Engineer: The target is the putative protein TfaS from Gammaproteobacteria: MILDRHITSRGYVCMRPATIAPLTPYDKWDGEKWVTDTEAQHSVAVDAAEAQRQSLIDTAMASISLIQLKLQAGRKLMQAETSRLNTVLDYIDAVTATDTSTAPDVIWPELPEE
The starting binder is a nanobody: QGQLVESGGGLVQPGGSLRLSCADAGDTSRVLLKAWYRQAPGKERELVARIIFTGSTYYADFVKGRFTISRDNAKSTLYLQMNSLKPEDTAMYYCARVSGHRESDKREDYWGQGTRVTVSA

In silico complex, binder last:
Amino acid sequence: MILDRHITSRGYVCMRPATIAPLTPYDKWDGEKWVTDTEAQHSVAVDAAEAQRQSLIDTAMASISLIQLKLQAGRKLMQAETSRLNTVLDYIDAVTATDTSTAPDVIWPELPEE
Amino acid sequence: QGQLVESGGGLVQPGGSLRLSCADAGDTSRVLLKAWYRQAPGKERELVARIIFTGSTYYADFVKGRFTISRDNAKSTLYLQMNSLKPEDTAMYYCARVSGHRESDKREDYWGQGTRVTVSA
Repeated sequence: MILDRHITSRGYVCMRPATIAPLTPYDKWDGEKWVTDTEAQHSVAVDAAEAQRQSLIDTAMASISLIQLKLQAGRKLMQAETSRLNTVLDYIDAVTATDTSTAPDVIWPELPEE
Repeated sequence: QGQLVESGGGLVQPGGSLRLSCADAGDTSRVLLKAWYRQAPGKERELVARIIFTGSTYYADFVKGRFTISRDNAKSTLYLQMNSLKPEDTAMYYCARVSGHRESDKREDYWGQGTRVTVSA
């Protein structure tokens, strides 16, 4: 009788068809089945959300770069420029305050168009 | 109206150093910039240095690298480190803050009472 490693479950290796492969990159073998390491999965999602936060802030700051130069030079802003500056700063405050612990289900504020 | 209180002025010899401080006791959550100005007797008030909300700075030409503006946002305090002081730096030094309003787009300028700097032998 020939032992088929695909049919028998043993402690080190289970030679099964592809249907027992891990379902996600975060799955780990517990000795019987693949289980998702939800803590690792969540940690990666939080890191991605933190990177998105910084990207949103950087983009928003770039959108007011000419206003920043005017302030640095001591020029007075036009009313429309002051309004836009406040809108962008309010957006950055909201993005900064957004809870990323809910990743991947983070809802980001939207920056109104000019 | 917010309150700005300057300190650190005094009498110093040419070549000496002083560090001016400006405490901002008011709530200024939307501060657009802070600045130091100076006014010698009989002269117009003139800009010394400016720092905007991003931390970017601007210095008047007469500063020539001798002064450094900085801030501590946690303490709501603005600084001016003044090195290589000259008699022509003798003046009343004022801090200023420009704030924006979220609801009205108004610009509000606030000034302190000043601190005196005297540079003489």
How does it sit?

Analyst: Against a mostly helical surface. Numbering each chain sequentially, binder Arg30 in CDR1 forms salt bridges with target Asp90 and Asp93. In CDR2, Ile52 rests on target Gln68, Leu71 and Gln72, while Phe53 covers target Met61, Leu71, Leu85 and Leu89. CDR3 reaches target Ser83, Asn86 and both aspartates. All structures and binding effects here are computed, not measured. Each mutant is built on and compared with the incumbent, the best design so far.

Engineer: What happens with leucine in place of Ile52 and glutamate in place of Asp109 in the binder?

Analyst: Predicted binding is much weaker. Ile52 touches three target residues while Asp109 has no steady partner, so the leucine is the likelier cause, but the mutant cannot be placed reliably.

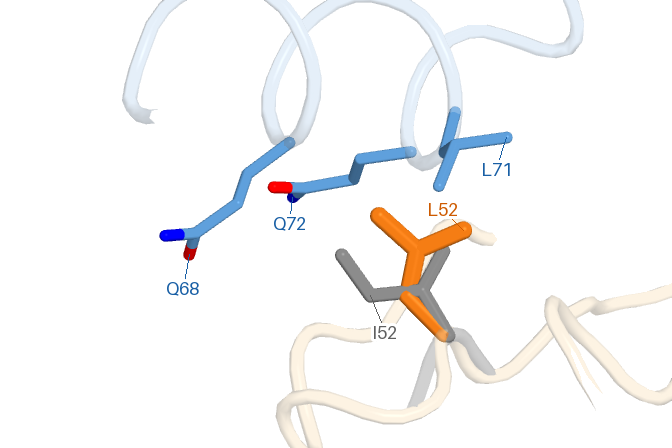
Leucine in place of Ile52, overlaid on the incumbent's pose, with the old side chain gray, the new orange, and target Gln68, Leu71 and Gln72 blue. The close-ups each come from a single predicted structure, whose polar contacts are dashed; only those that persist from model to model count as bonds in the text.

Engineer: Isoleucine in place of Thr57, with glutamate in place of Arg107?

Analyst: This is expected to enhance affinity greatly, and becomes the incumbent. Arg107 only grazes target Arg75 and Lys76, whereas glutamate forms a salt bridge with Lys76 and hydrogen-bonds to the target's Leu77 backbone. Better charge pairing plausibly outweighs position 57's lost backbone bond to target Gln72.

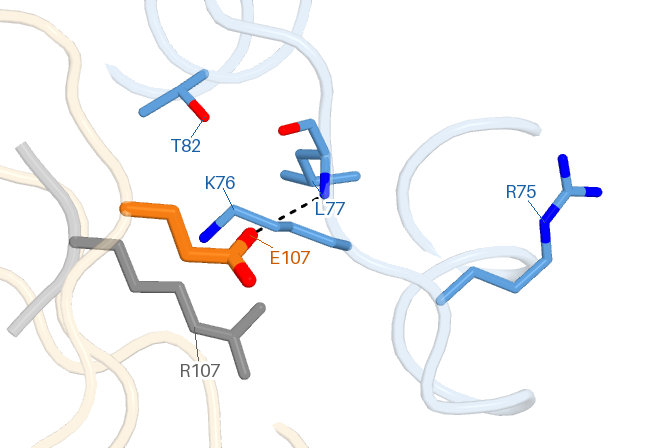
Glutamate in place of Arg107, beside target Arg75, Lys76 and Leu77.

Engineer: Glutamine in place of Arg50, with leucine in place of Ile52?

Analyst: Predicted binding is weaker. Glutamine keeps arginine's hydrogen bond to the target backbone at Gln72 but not Ala73, and leucine trades target Leu71 for Gln68. Binder Glu107 also loses its salt bridge.

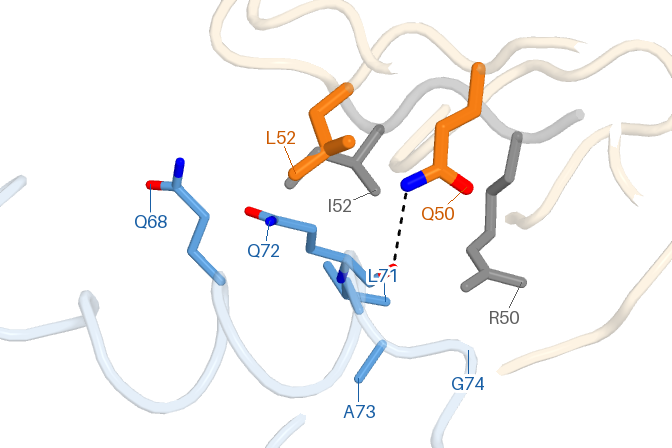
Glutamine and leucine in place of Arg50 and Ile52, near target Leu71, Gln72 and Ala73.

Engineer: Glycine in place of Asp105, and leucine in place of Glu107?

Analyst: The pair is expected to reduce affinity sharply. It removes the side chains bonding to target Ser83, Asn86 and Lys76, and glycine may loosen CDR3, though the resulting pose is uncertain.

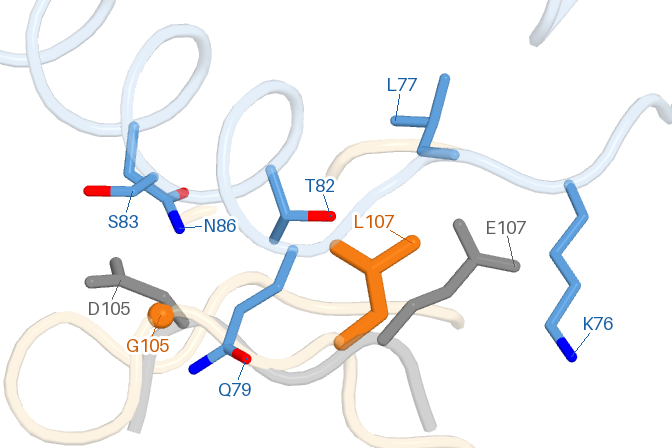
Glycine and leucine in place of Asp105 and Glu107, near target Lys76, Ser83 and Asn86.

Engineer: How about threonine in place of Ile52 and glutamine in place of Thr54?

Analyst: Much weaker predicted binding, without a dependable pose. Threonine offers target Leu71 less hydrophobic surface, and the longer glutamine may fit poorly where Thr54 meets target Gln68.

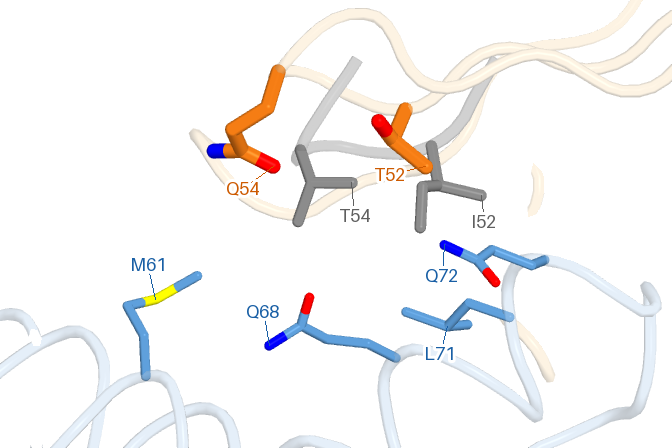
Threonine and glutamine in place of Ile52 and Thr54, overlaid near target Gln68, Leu71 and Gln72.

Engineer: Asparagine in place of Tyr58, with leucine in place of Glu107?

Analyst: Predicted binding is stronger, and both carry forward. Tyrosine only brushes target Gln72, while asparagine hydrogen-bonds to its backbone. Leucine gives up the salt bridge and lies against target Thr82. That bridge is thus dispensable here, which casts suspicion on Gly105 in the earlier Leu107 mutant.

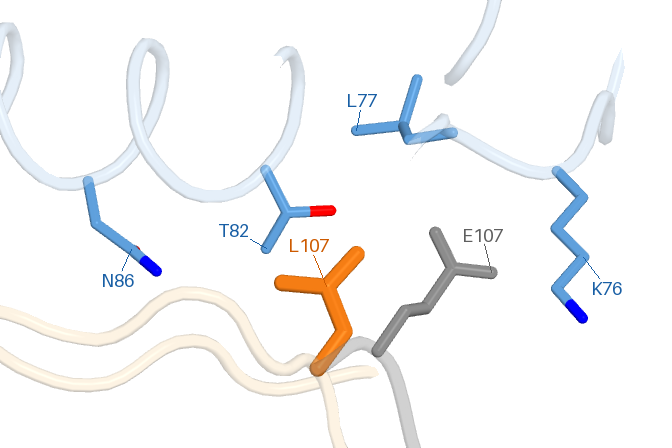
Leucine in place of Glu107, beside target Lys76, Leu77 and Thr82.

Engineer: Asparagine in place of Arg30, and lysine in place of Arg102?

Analyst: Expected affinity falls steeply, and the placement is unclear. Arg30 bonds to target Asn86, lies along Leu89 and pairs with Asp90 and Asp93; short, neutral asparagine probably cannot do all that. Lysine at least preserves the charge beside target Asp90.

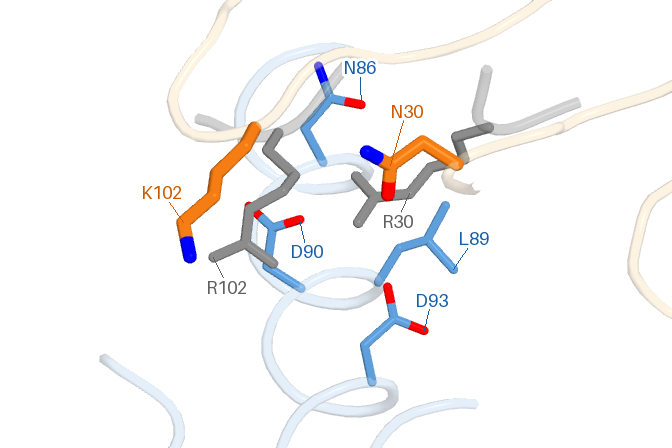
Asparagine and lysine in place of Arg30 and Arg102, near target Asn86, Asp90 and Asp93.

Engineer: Glutamine in place of Ile52, plus serine in place of Leu107?

Analyst: Binding is predicted to be far weaker. No trustworthy pose emerges, but both substitutions make hydrophobic side chains polar, probably costing packing against target Leu71 and Thr82.

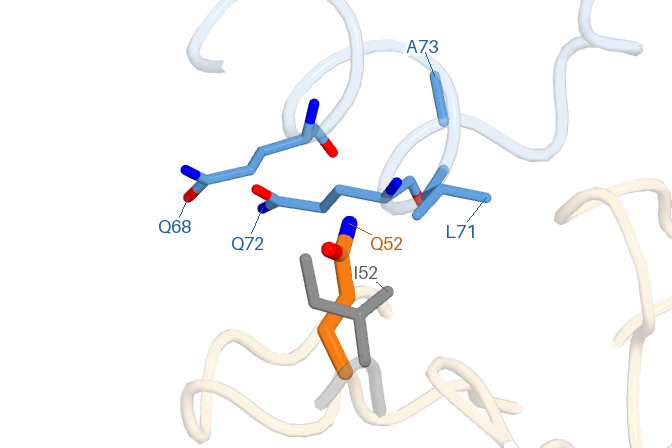
Glutamine in place of Ile52, overlaid near target Gln68, Leu71 and Gln72.

Engineer: Serine in place of Arg30, with lysine in place of Leu33?

Analyst: These are expected to reduce affinity greatly. Serine cannot form arginine's salt bridges, and lysine puts a charge where Leu33 touches target Leu71. Either could explain why the mutant has no settled placement.

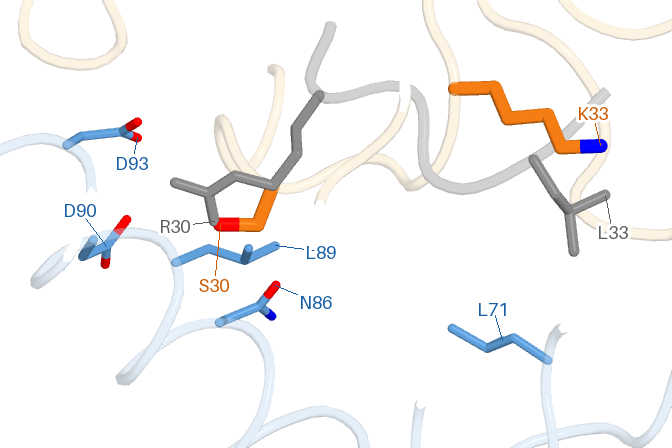
Serine and lysine in place of Arg30 and Leu33, near target Leu71, Asp90 and Asp93.

Engineer: What about aspartate in place of Ile52 and tyrosine in place of Leu107?

Analyst: Predicted binding is far weaker, with the new contacts unresolved. Burying a carboxylate beside target Leu71 is probably costly, and tyrosine may be too bulky for leucine's spot on target Thr82.

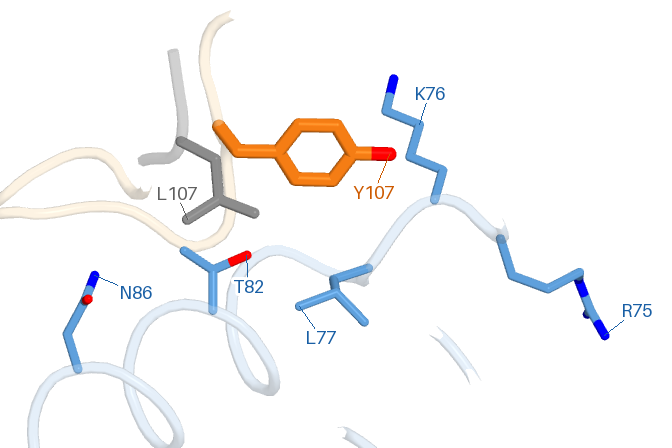
Tyrosine in place of Leu107, overlaid near target Lys76, Leu77 and Thr82.

Engineer: Methionine in place of Arg30, and glutamate in place of Lys106?

Analyst: Modelled binding weakens sharply, leaving the pose in doubt. Methionine could cover target Leu89 but has no charge for the aspartates. Lys106 only skims target Thr82 and Asn86, though reversing its charge may also matter.

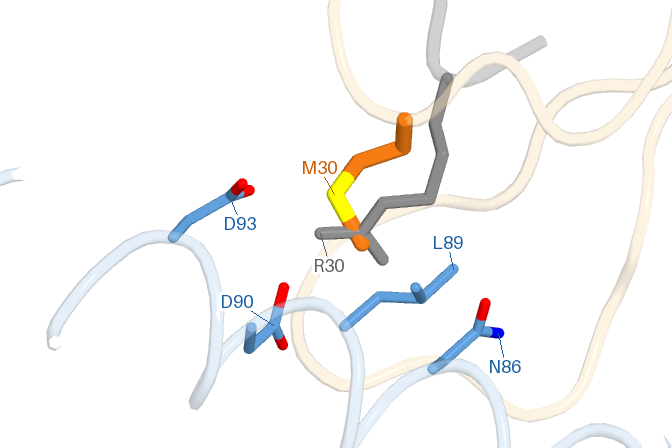
Methionine in place of Arg30, beside target Leu89, Asp90 and Asp93.

Engineer: Glutamate in place of Arg30, with threonine in place of Asp105?

Analyst: A large loss of affinity is expected. Target Asp90 and Asp93 probably repel glutamate, and threonine may disturb Asp105's contacts with target Gln79 and Ser83. There is no reliable structure to confirm either.

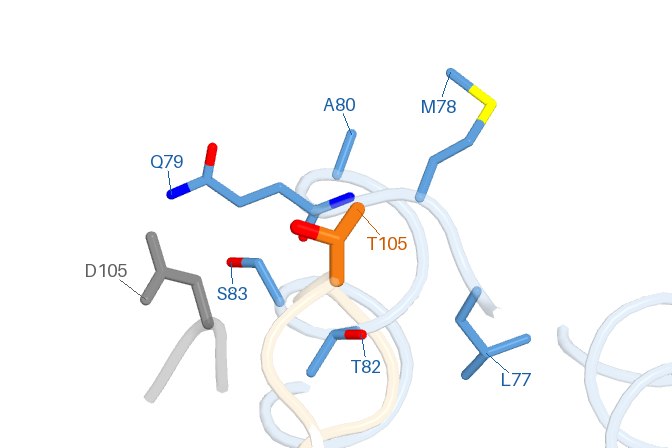
Threonine in place of Asp105, overlaid near target Gln79, Thr82 and Ser83.

Engineer: Isoleucine in place of Phe53, and tyrosine in place of Arg102?

Analyst: This mutant has much weaker predicted binding and no convincing placement. Isoleucine may not span target Met61, Leu71 and Leu89 as the ring does, while tyrosine removes a positive charge beside target Asp90.

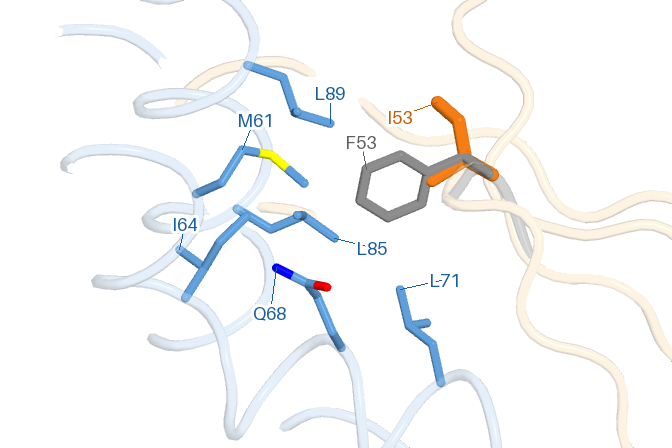
Isoleucine in place of Phe53, overlaid near target Met61, Leu71 and Leu89.

Engineer: Leucine in place of both Ile57 and Gly100?

Analyst: That is expected to enhance affinity, and becomes the incumbent. Gly100 hardly reaches target Asn86, whereas leucine nestles against Thr82, Leu85 and Asn86. Position 57 bonds through its backbone to target Gln72 either way, so the added packing seems the likelier cause, although several CDR3 hydrogen bonds also rearrange.

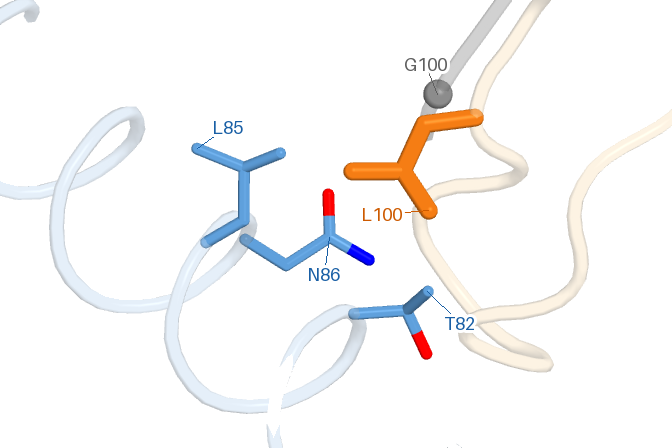
Leucine in place of Gly100, beside target Thr82, Leu85 and Asn86.

Engineer: Serine in place of both Thr54 and Asp105?

Analyst: Predicted binding is about the same, so the incumbent stays. Ser54 exchanges packing for a hydrogen bond with target Gln68. Ser105 loses the bond to target Ser83 but keeps those to Thr82 and Asn86, suggesting the charge is unnecessary.

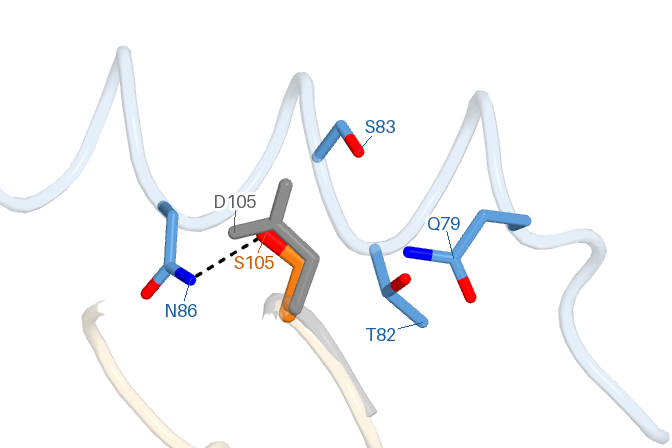
Serine in place of Asp105, beside target Thr82, Ser83 and Asn86.

Engineer: Phenylalanine in place of Leu32, with isoleucine in place of Asp105?

Analyst: Together they are expected to reduce affinity severely, and the geometry is uncertain. The ring may crowd target Leu71 and Leu85, where Leu32 fits, and isoleucine's side chain cannot hydrogen-bond to target Ser83 or Asn86.

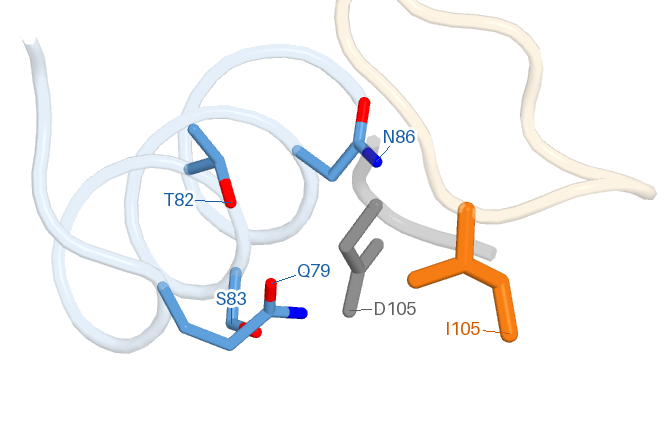
Isoleucine in place of Asp105, overlaid near target Thr82, Ser83 and Asn86.

Engineer: Tryptophan in place of Phe53, and asparagine in place of Asp105?

Analyst: Expected affinity is essentially unchanged, and neither is kept. Tryptophan adds contacts with target Ile64, Gln68 and Leu85, while asparagine retains the bonds to target Thr82 and Asn86 but not Ser83. Broader contact brings no evident net gain.

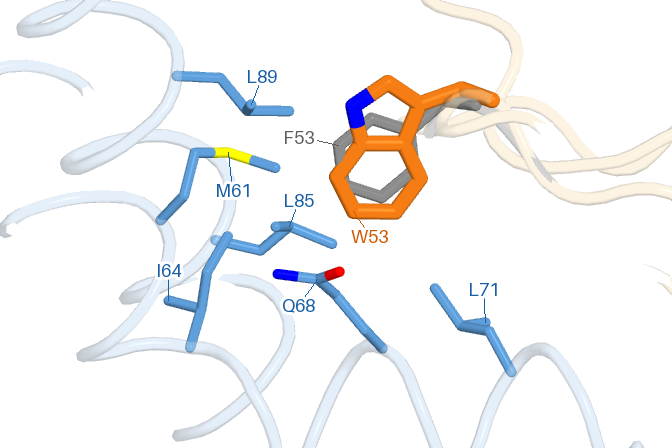
Tryptophan in place of Phe53, among target Met61, Ile64, Leu71 and Leu85.

Engineer: Leucine in place of Ile52, with glycine in place of Asp105?

Analyst: Predicted binding is much weaker. Leucine keeps target Gln72 but loses Gln68 and Leu71, and neighbouring CDR2 residues lose packing too. Glycine retains only the backbone bond to target Thr82. Both loops appear to pay.

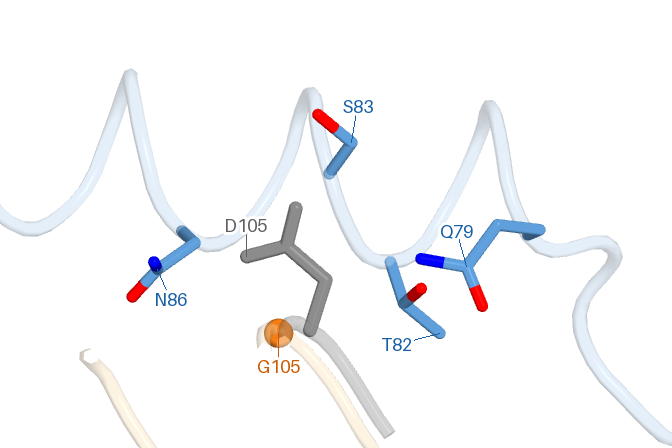
Glycine in place of Asp105, beside target Thr82, Ser83 and Asn86.

Engineer: Which design ranks highest overall?

Analyst: The one with leucine in place of Thr57, Gly100 and Arg107, and asparagine in place of Tyr58. Its predicted binding is far stronger than the starting design's, with a confidently modelled interface: QGQLVESGGGLVQPGGSLRLSCADAGDTSRVLLKAWYRQAPGKERELVARIIFTGSLNYADFVKGRFTISRDNAKSTLYLQMNSLKPEDTAMYYCARVSLHRESDKLEDYWGQGTRVTVSA

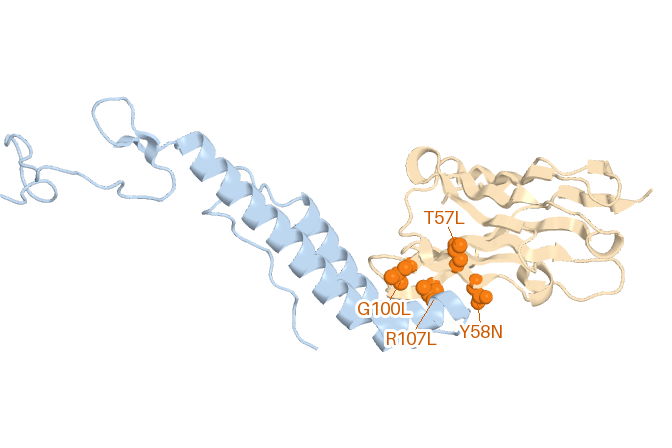
The whole final complex, with the target pale blue, the binder pale orange and side chains differing from the start as orange spheres.

Engineer: What does this target want from a binder?

Analyst: The substitutions come in pairs, so individual preferences are inferences. The predictions favor binder Arg30 facing target Asp90 and Asp93, with Leu32, Leu33, Ile52 and an aromatic residue at 53 covering the hydrophobic patch around target Leu71. They favor Arg50 and Asn58 bonding to the target's Gln72 backbone, leucines at 100 and 107 around target Thr82, and aspartate, serine or asparagine at 105 bonding to target Asn86.

They argue against replacing binder Arg30 with neutral or acidic residues, exchanging Ile52 even for leucine, or putting glycine or a beta-branched residue at 105.